# Ranking antibody Fv variants against a sigma factor region 4 domain

The surface this antibody Fv covers is mostly helical. It combines a stretch of aromatic and charged side chains near the target's N-terminus with a leucine-rich hydrophobic patch edged by basic residues. The target is an RNA polymerase sigma factor 70 region 4 type 2 domain-containing protein from Eubacteriales Family XIII. Incertae Sedis, possibly just one domain of it.

Target sequence: MIEEEKYRDYKADHERRIAKAFSELSVSQRDLLKALYEDGMSKQEYADAIGVSPSAISHRLETIRKKLKKVLR

Starting design: VH: QVQLVQSGAEVKKPGASVKVSCKASGYTPFLVAMNWMRQAPGQGLEWMGWIILFVGITTYADKFQGRVTFTLDTSISTAYMELSRLRSDDTAVYYCARPLTMKDGYFDYWGQGTLVTVSS VL: DVVMTQSPLSLPVTLGQPASISCRSSQSLVDSRGKTDLHWYLQKPGQSPQLLIYLASNRASGVPDRFSGSGSGTDFTLKISRVEAEDVGVYYCMQRRALPLTFGQGTKLEIK

Modelled complex:
């Protein structure tokens, strides 16, 4: 197992795991990530757009972070 | 447009620790790996490992496992590399570097380097 | 670990003449998608490394067309068709096919 992991295509495996992790996010979670990381909105701007506080956005980001971290480990 | 700005040069004694910062300015893509390399004087480049931005998952080269720690402070867009129990052969310029996107494995952006000198 | 071997390690070149640098890997750098994970960097005197060629043969943004990369599998070549003074520095190949990421020893290009 260790030898096989050493010679595995790490890049393709990493990309596959990221795609899987992203597909497991809810629509709301993907919209948040798109707003902040694709569209370049600030937490404040997005919070204002959907009618919540910036701290609510931070909590949602932490939930996403924990989910992705679990899948990508 | 993207810049990686590292903390300034440091002089340390053997046995101490050093923590080098790498601040990203401009847009930082999701889940990009921030890599750390070092280069001893007159020597080549050596990869130390990486930390995946946002999630904070680390991978360390075996040579540095147990002595190096990568961390993130996402509030200020800064990655850190801490190397402990310094020896004289840890004297090197330390670089952070990252690709443009999470799908790329080659480094478009490099910090300016941080000289760490370890001497008694 | 994937060993990257460059030759020559020192390359004195007459201004305006071609230069060629070889890089060999201890195993194939072709990934499961057919891409060759071999990249070239130039470190000019006193500077950080800069990306020159990615995926064996693609020039990075802003890199002059006198630079070209070729090869696949385990044997790779970086060519400079006409060396200019600004090309002085140390050239490194790097592989990302397997962890740890590894670099060649470097080739120091100098004008003689």
């Amino acid at each position: 197992m260790i030898e096989e992991e050493k010679y595995r295509d790490y890049k393709a495996d990493h990309e596959r795991r990221i795609a899987k992790a992203f597909s497991e996010l809810s629509v709301s979670q993907r919209d948040l990530l798109k707003a902040l990381y694709e569209d370049g909105m600030s937490k404040q701007e997005y919070a204002d757009a959907i009618g919540v506080s910036p701290s609510a956005i931070s909590h949602r980001l932490e939930t996403i972070r924990k989910k992705l971290k679990k899948v990508l480990r | 447009q993207v810049q990686l700005v590292q903390s300034g040069a440091e002089v340390k004694k053997p046995g101490a620790s050093v923590k080098v910062s790498c601040k990203a300015s401009g847009y930082t893509p999701f889940l990009v790996a921030m890599n750390w390399m070092r280069q001893a004087p007159g020597q080549g480049l050596e990869w130390m490992g990486w930390i995946i931005l946002f999630v904070g998952i680390t991978t360390y080269a075996d040579k540095f496992q147990g002595r190096v720690t990568f961390t993130l402070d996402t509030s200020i867009s800064t990655a850190y590399m801490e190397l402990s129990r310094l020896r004289s052969d840890d004297t090197a310029v330390y670089y952070c570097a990252r690709p443009l996107t999470m799908k790329d494995g080659y480094f478009d952006y490099w910090g300016q380097g941080t000289l760490v000198t370890v001497s008694s | 670990d994937v060993v990257m071997t460059q030759s020559p390690l020192s390359l004195p070149v007459t201004l305006g003449q071609p230069a060629s640098i070889s890089c060999r890997s201890s195993q194939s750098l072709v990934d499961s998608r057919g891409k060759t994970d071999l990249h070239w960097y130039l470190q000019k005197p006193g500077q950080s490394p800069q990306l020159l060629i990615y995926l064996a043969s693609n020039r990075a943004s802003g890199v002059p067309d006198r630079f070209s990369g070729s090869g696949s599998g385990t044997d790779f070549t970086l060519k400079i068709s006409r060396v200019e003074a600004e090309d002085v520095g140390v050239y490194y190949c790097m592989q990302r096919r397997a962890l740890p990421l590894t670099f060649g020893q470097g080739t120091k290009l100098e004008i003689k």

All structures here are computed, and the effect of each edit is judged from how a model rates the predicted interface, with nothing measured. Numbering runs sequentially along each chain. Binder residues are labelled heavy or light, and all others belong to the target.

In the starting model, heavy F30, L31, F54, V55 and I57 cover the hydrophobic patch around target L68 and L72. Heavy W50 and light L99 rest against target Y10, while light D37 and light R33 form salt bridges with target K11 and E15, respectively. Each step edits the best design so far.

## Step 1: heavy T59S

Heavy T59S is predicted to bind worse than the starting design and is dropped. This CDR-H2 threonine only grazes target Y10. Serine keeps the hydroxyl and loses the methyl, but the variant cannot be placed reliably on the target, so the contacts offer no explanation.

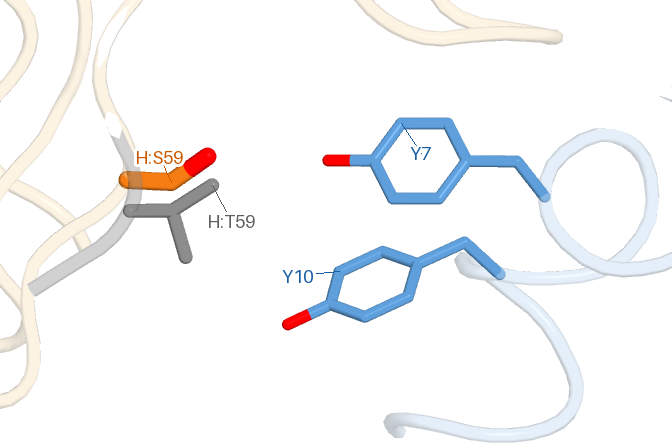
Heavy T59S, with the old side chain in gray, the new one in orange, and target Y7 and Y10 in blue. The close-ups each come from a single predicted structure, whose polar contacts are dashed; the discussion ignores those that don't recur across predictions.

## Step 2: heavy W50F

The predicted effect of heavy W50F is about neutral, so the starting design stays. The CDR-H2 tryptophan lies against target Y10, which the smaller phenylalanine hardly reaches. The extra contact made by the larger ring apparently contributes little.

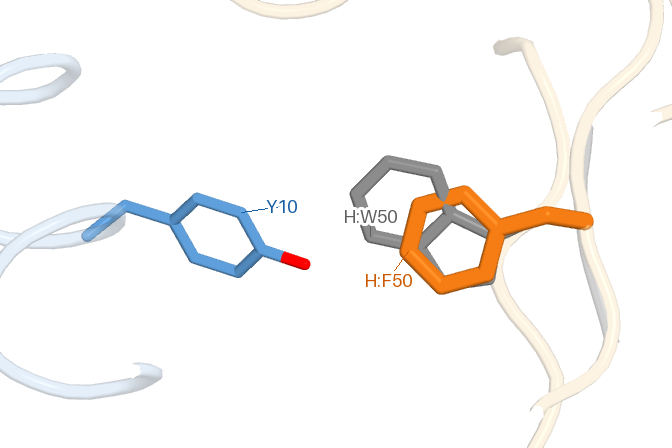
Heavy W50F beside target Y10.

## Step 3: heavy G105F

Heavy G105F is predicted to strengthen binding and is carried forward. Glycine at this CDR-H3 position makes no consistent contact, whereas phenylalanine settles against target Y10, K11 and H14. Light R96 also gains a backbone hydrogen bond to target Y10 and no longer sits close to the like charge of target K11.

A phenyl ring suits a site lined by aromatic rings and the aliphatic stem of a lysine. Filling that space probably explains the gain, perhaps helped by reduced repulsion.

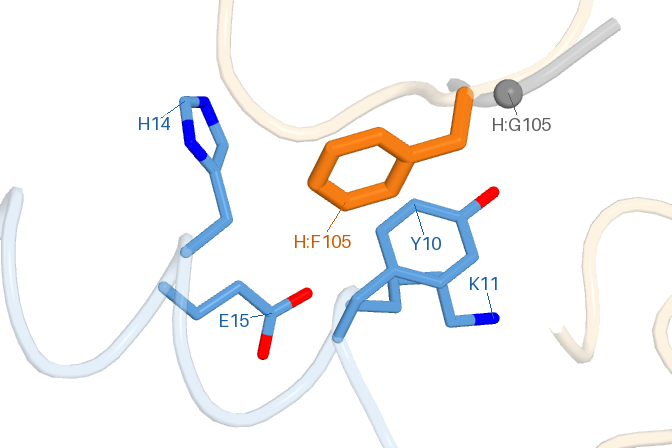
Heavy G105F with target Y10, K11, H14 and E15.

## Step 4: light R33Q

Light R33Q is predicted to bind about as well as the best design so far and is not kept. The CDR-L1 arginine forms a salt bridge with target E15, and glutamine finds no lasting partner. Salt bridges often yield little once the cost of shedding water is paid, which may be the case here.

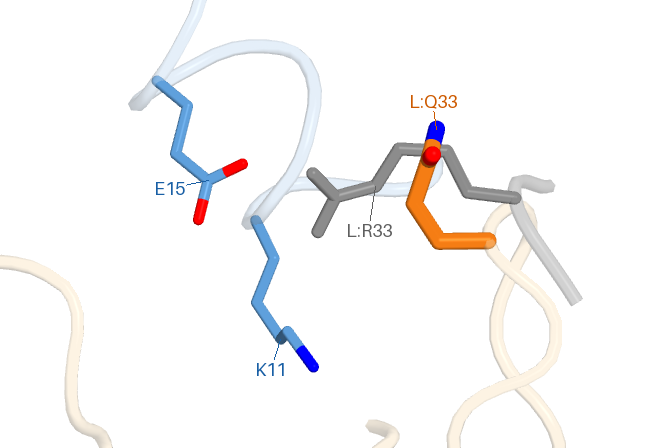
Light R33Q with target K11 and E15.

## Step 5: light R97L

The calculation neither favors nor disfavors light R97L, so arginine stays. In CDR-L3, it donates a hydrogen bond to the backbone of target Y7, while leucine makes nonpolar contact with the same residue. Light R96 also returns to the vicinity of positively charged target K11. These changes seem roughly to cancel.

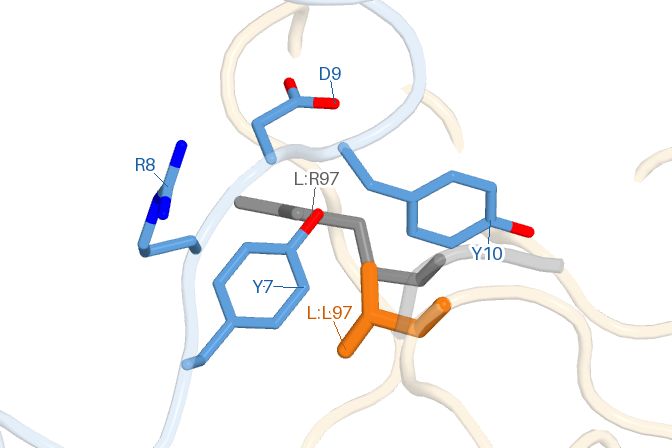
Light R97L alongside target Y7, R8, D9 and Y10.

## Step 6: light R96S

Light R96S is favored by the calculation and joins the best design so far. Both residues at this CDR-L3 position make a backbone hydrogen bond to target Y10. Elsewhere, heavy M102 gains a backbone hydrogen bond to target H14. Light D31 is no longer near the like charge of target D9, although light S32 loses its backbone hydrogen bond to that residue.

The position's own contact does not explain the gain. A small, neutral side chain may let the surrounding loops seat more comfortably.

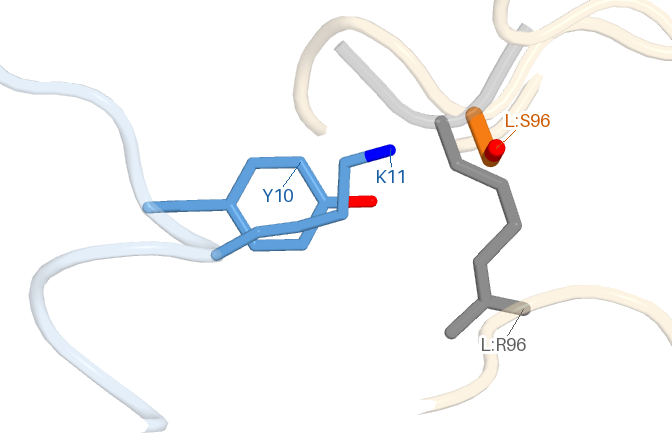
Light R96S with target Y10 and K11.

## Step 7: heavy L31G

Heavy L31G is predicted to bind far worse and is discarded. The CDR-H1 leucine touches target L72, and glycine trades that contact for a backbone hydrogen bond to target H14.

The changes spread. Heavy F30 leaves target Y37 and picks up I18, heavy I52 meets target H14, and heavy F54 reaches target L33. Heavy M102 loses its hydrogen bond to target H14. Replacing a hydrophobic side chain with flexible glycine plausibly unsettles the fit, and the new contacts do not compensate.

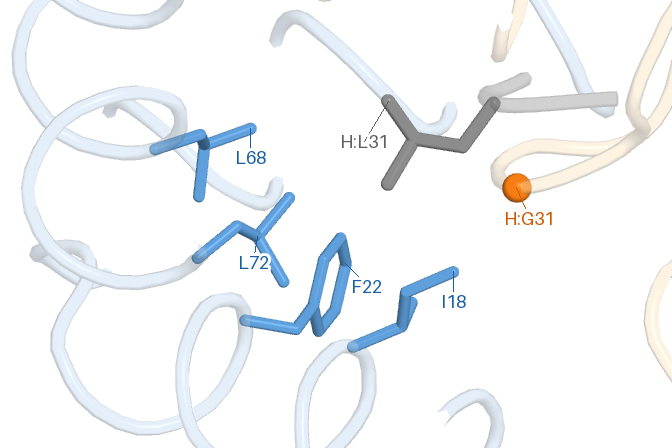
Heavy L31G with target I18, F22, L68 and L72.

## Step 8: heavy F54W

Heavy F54W is inferior by the score, so phenylalanine stays. This CDR-H2 residue nestles among target L61, I64, R65 and L68 and makes a backbone hydrogen bond to R65. Tryptophan keeps the packing and extends to target L33, while heavy V55 gains contact with target K69, but the hydrogen bond disappears. The bulkier ring may push the loop backbone out of position.

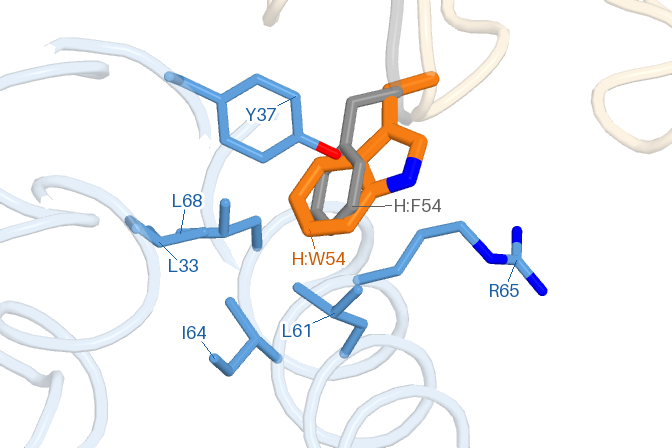
Heavy F54W among target L33, Y37, L61, I64, R65 and L68.

## Step 9: heavy K103Y

The predicted effect of heavy K103Y is positive, and the edit is kept. Despite their opposite charges, this CDR-H3 lysine only brushes target E15. Tyrosine lies against both E15 and I18. Its broad, rigid ring probably covers this partly nonpolar helix face better than a mobile lysine does.

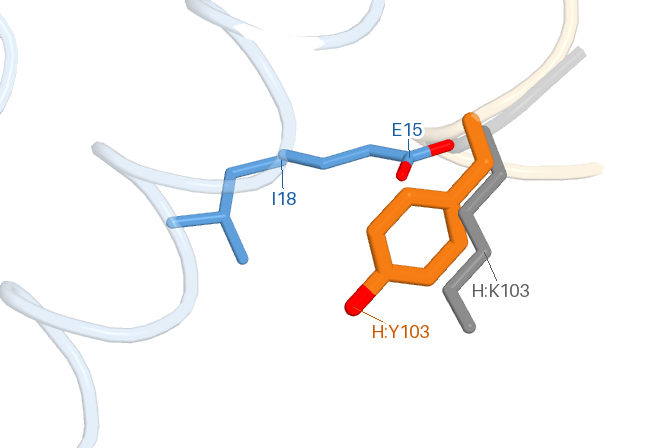
Heavy K103Y beside target E15 and I18.

## Step 10: light S96T

Light S96T leaves predicted binding essentially unchanged, and serine remains. Both residues make backbone hydrogen bonds to target Y10 and K11, plus a side-chain hydrogen bond to K11. Either small hydroxyl residue seems to serve, with no evident use for the added methyl.

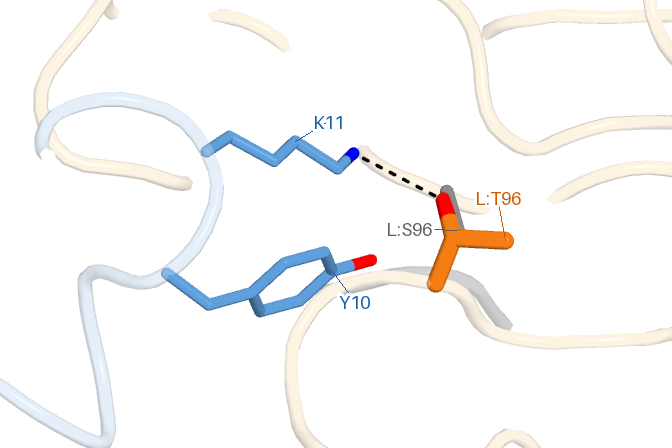
Light S96T with target Y10 and K11.

## Step 11: heavy F54Q

Heavy F54Q is predicted to weaken binding and is set aside. Glutamine rests against target Y37, giving up the ring's contacts with I64, R65 and L68 and the backbone hydrogen bond to R65. Heavy V55 comes away from target L68 and L72, and light S96 loses its backbone hydrogen bond to target K11, although heavy L31 gains target F22. A polar amide appears unable to hold CDR-H2 on this hydrophobic surface.

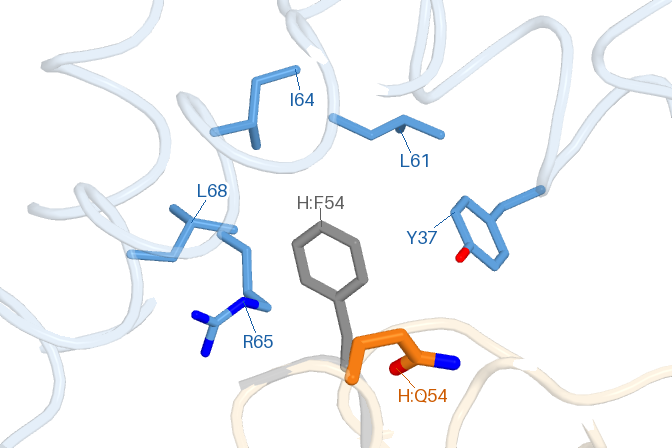
Heavy F54Q with target Y37, L61, I64, R65 and L68.

## Step 12: heavy F30R

The calculation disfavors heavy F30R, so it is not carried forward. Phenylalanine in CDR-H1 contacts target F22, L33, Y37 and L68. Arginine retains only Y37, adding a hydrogen bond to its backbone, while heavy L31 picks up target F22. The new bond probably cannot repay the lost hydrophobic burial.

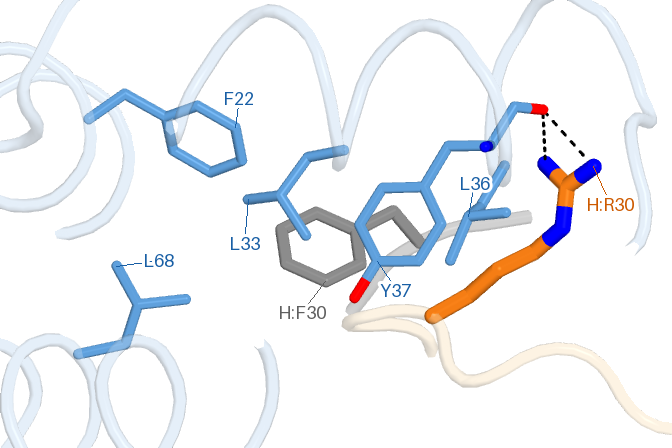
Heavy F30R with target F22, L33, L36, Y37 and L68.

## Step 13: heavy I57V

Heavy I57V is predicted to bind better and becomes the best design so far. The CDR-H2 isoleucine leans on target K69 and L72. Valine keeps both and adds R73, the last residue of the target sequence. The shorter side chain, still branched and nonpolar, may allow the end of the helix to approach more closely.

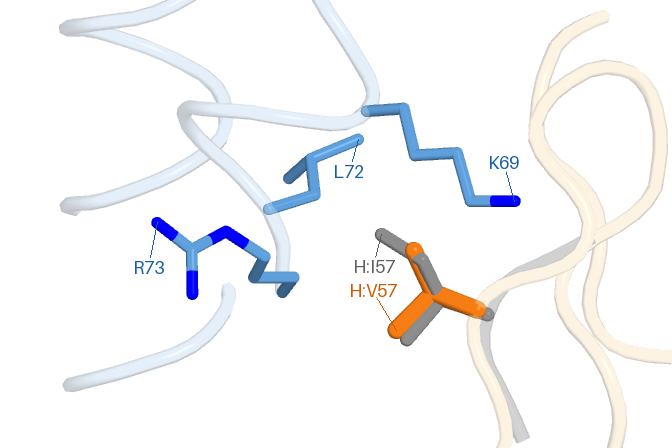
Heavy I57V beside target K69, L72 and R73.

## Step 14: heavy F54Y

Heavy F54Y has a negative predicted effect and is dropped. Tyrosine stays against target R65 and L68 and forms a hydrogen bond to the backbone of L61. However, it loses phenylalanine's packing with L61 and I64 and the backbone hydrogen bond to R65. Accommodating the hydroxyl seems to displace the ring. Tryptophan and glutamine lose that same backbone bond, which suggests a site sensitive to both shape and polarity.

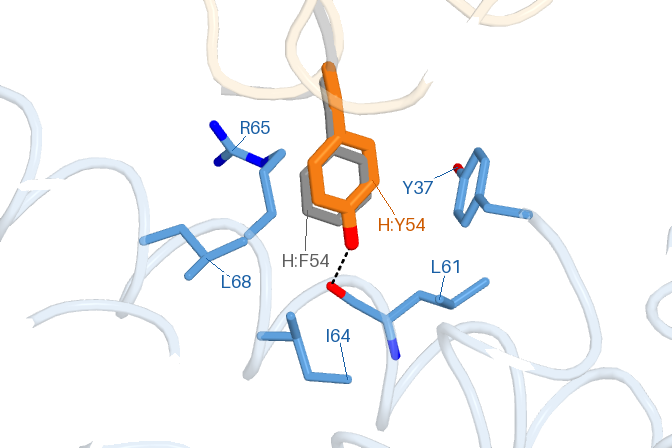
Heavy F54Y among target Y37, L61, I64, R65 and L68.

## Step 15: heavy F30L

Heavy F30L is about level by the score, so phenylalanine is retained. Leucine holds on to target F22, L33 and Y37 but misses L68. Heavy L31 gains target F22, and heavy F54 loses target L61. An aromatic ring appears dispensable here if a nonpolar side chain covers most of the same patch.

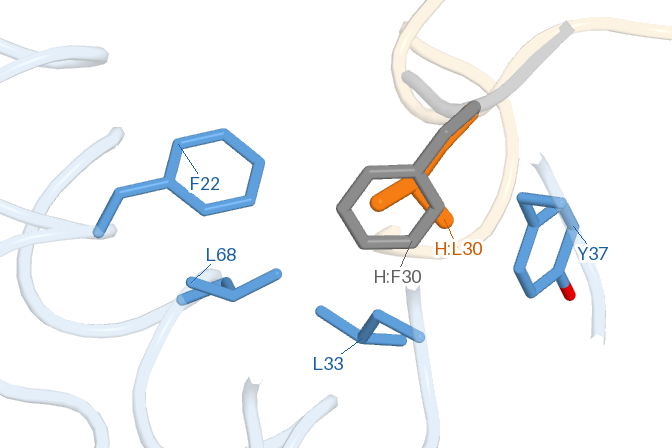
Heavy F30L with target F22, L33, Y37 and L68.

## Step 16: heavy F30Y

Heavy F30Y is predicted to bind worse and is not kept. Tyrosine touches target F22, L33, Y37 and L68 just as phenylalanine does, so the contacts do not account for the result. One possibility is the cost of burying a hydroxyl without a partner, which would fit leucine being tolerated and arginine disfavored.

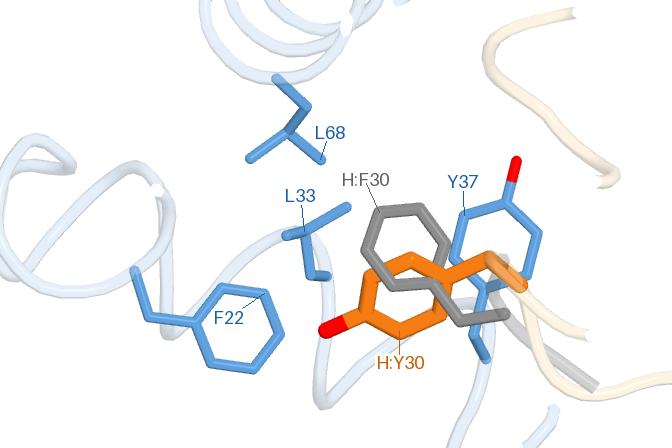
Heavy F30Y with target F22, L33, Y37 and L68.

## The final design: heavy I57V/K103Y/G105F and light R96S

The best design overall is predicted to bind far better than the start, and its interface is modelled with confidence.

Final sequence: VH: QVQLVQSGAEVKKPGASVKVSCKASGYTPFLVAMNWMRQAPGQGLEWMGWIILFVGVTTYADKFQGRVTFTLDTSISTAYMELSRLRSDDTAVYYCARPLTMYDFYFDYWGQGTLVTVSS VL: DVVMTQSPLSLPVTLGQPASISCRSSQSLVDSRGKTDLHWYLQKPGQSPQLLIYLASNRASGVPDRFSGSGSGTDFTLKISRVEAEDVGVYYCMQSRALPLTFGQGTKLEIK

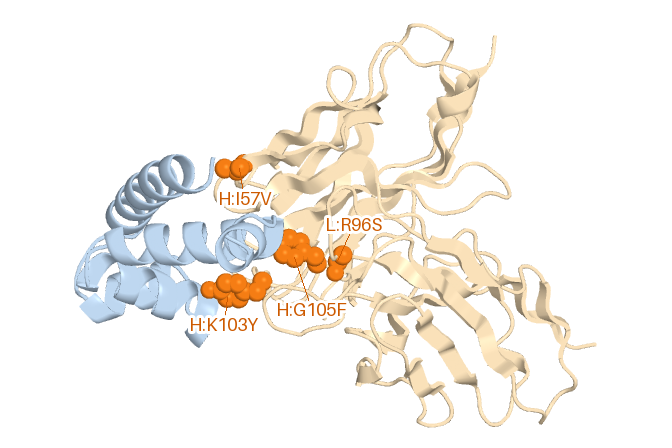
The final complex, with the target in pale blue, the binder in pale orange, and the side chains of heavy I57V/K103Y/G105F and light R96S as orange spheres.

## What this target wants from a binder

On the hydrophobic patch, the predictions favor nonpolar side chains of well-matched size. Heavy 54 does best as phenylalanine against target L61, I64, R65 and L68. Heavy 30 accepts phenylalanine or leucine against target F22, L33 and Y37. Near target L72, leucine is strongly preferred to glycine at heavy 31, and valine is preferred to isoleucine at heavy 57.

Along the target helix from Y10 to I18, the predictions favor aromatic residues in CDR-H3, with phenylalanine at heavy 105 and tyrosine at heavy 103, and a small hydroxyl residue at light 96. They are largely indifferent to losing the light R33 salt bridge, shrinking heavy W50 to phenylalanine or replacing light R97 with leucine.

The edits to avoid, by these calculations, are polar or charged groups at heavy 30 and 54, a larger ring at heavy 54, serine at heavy 59 and, above all, glycine at heavy 31.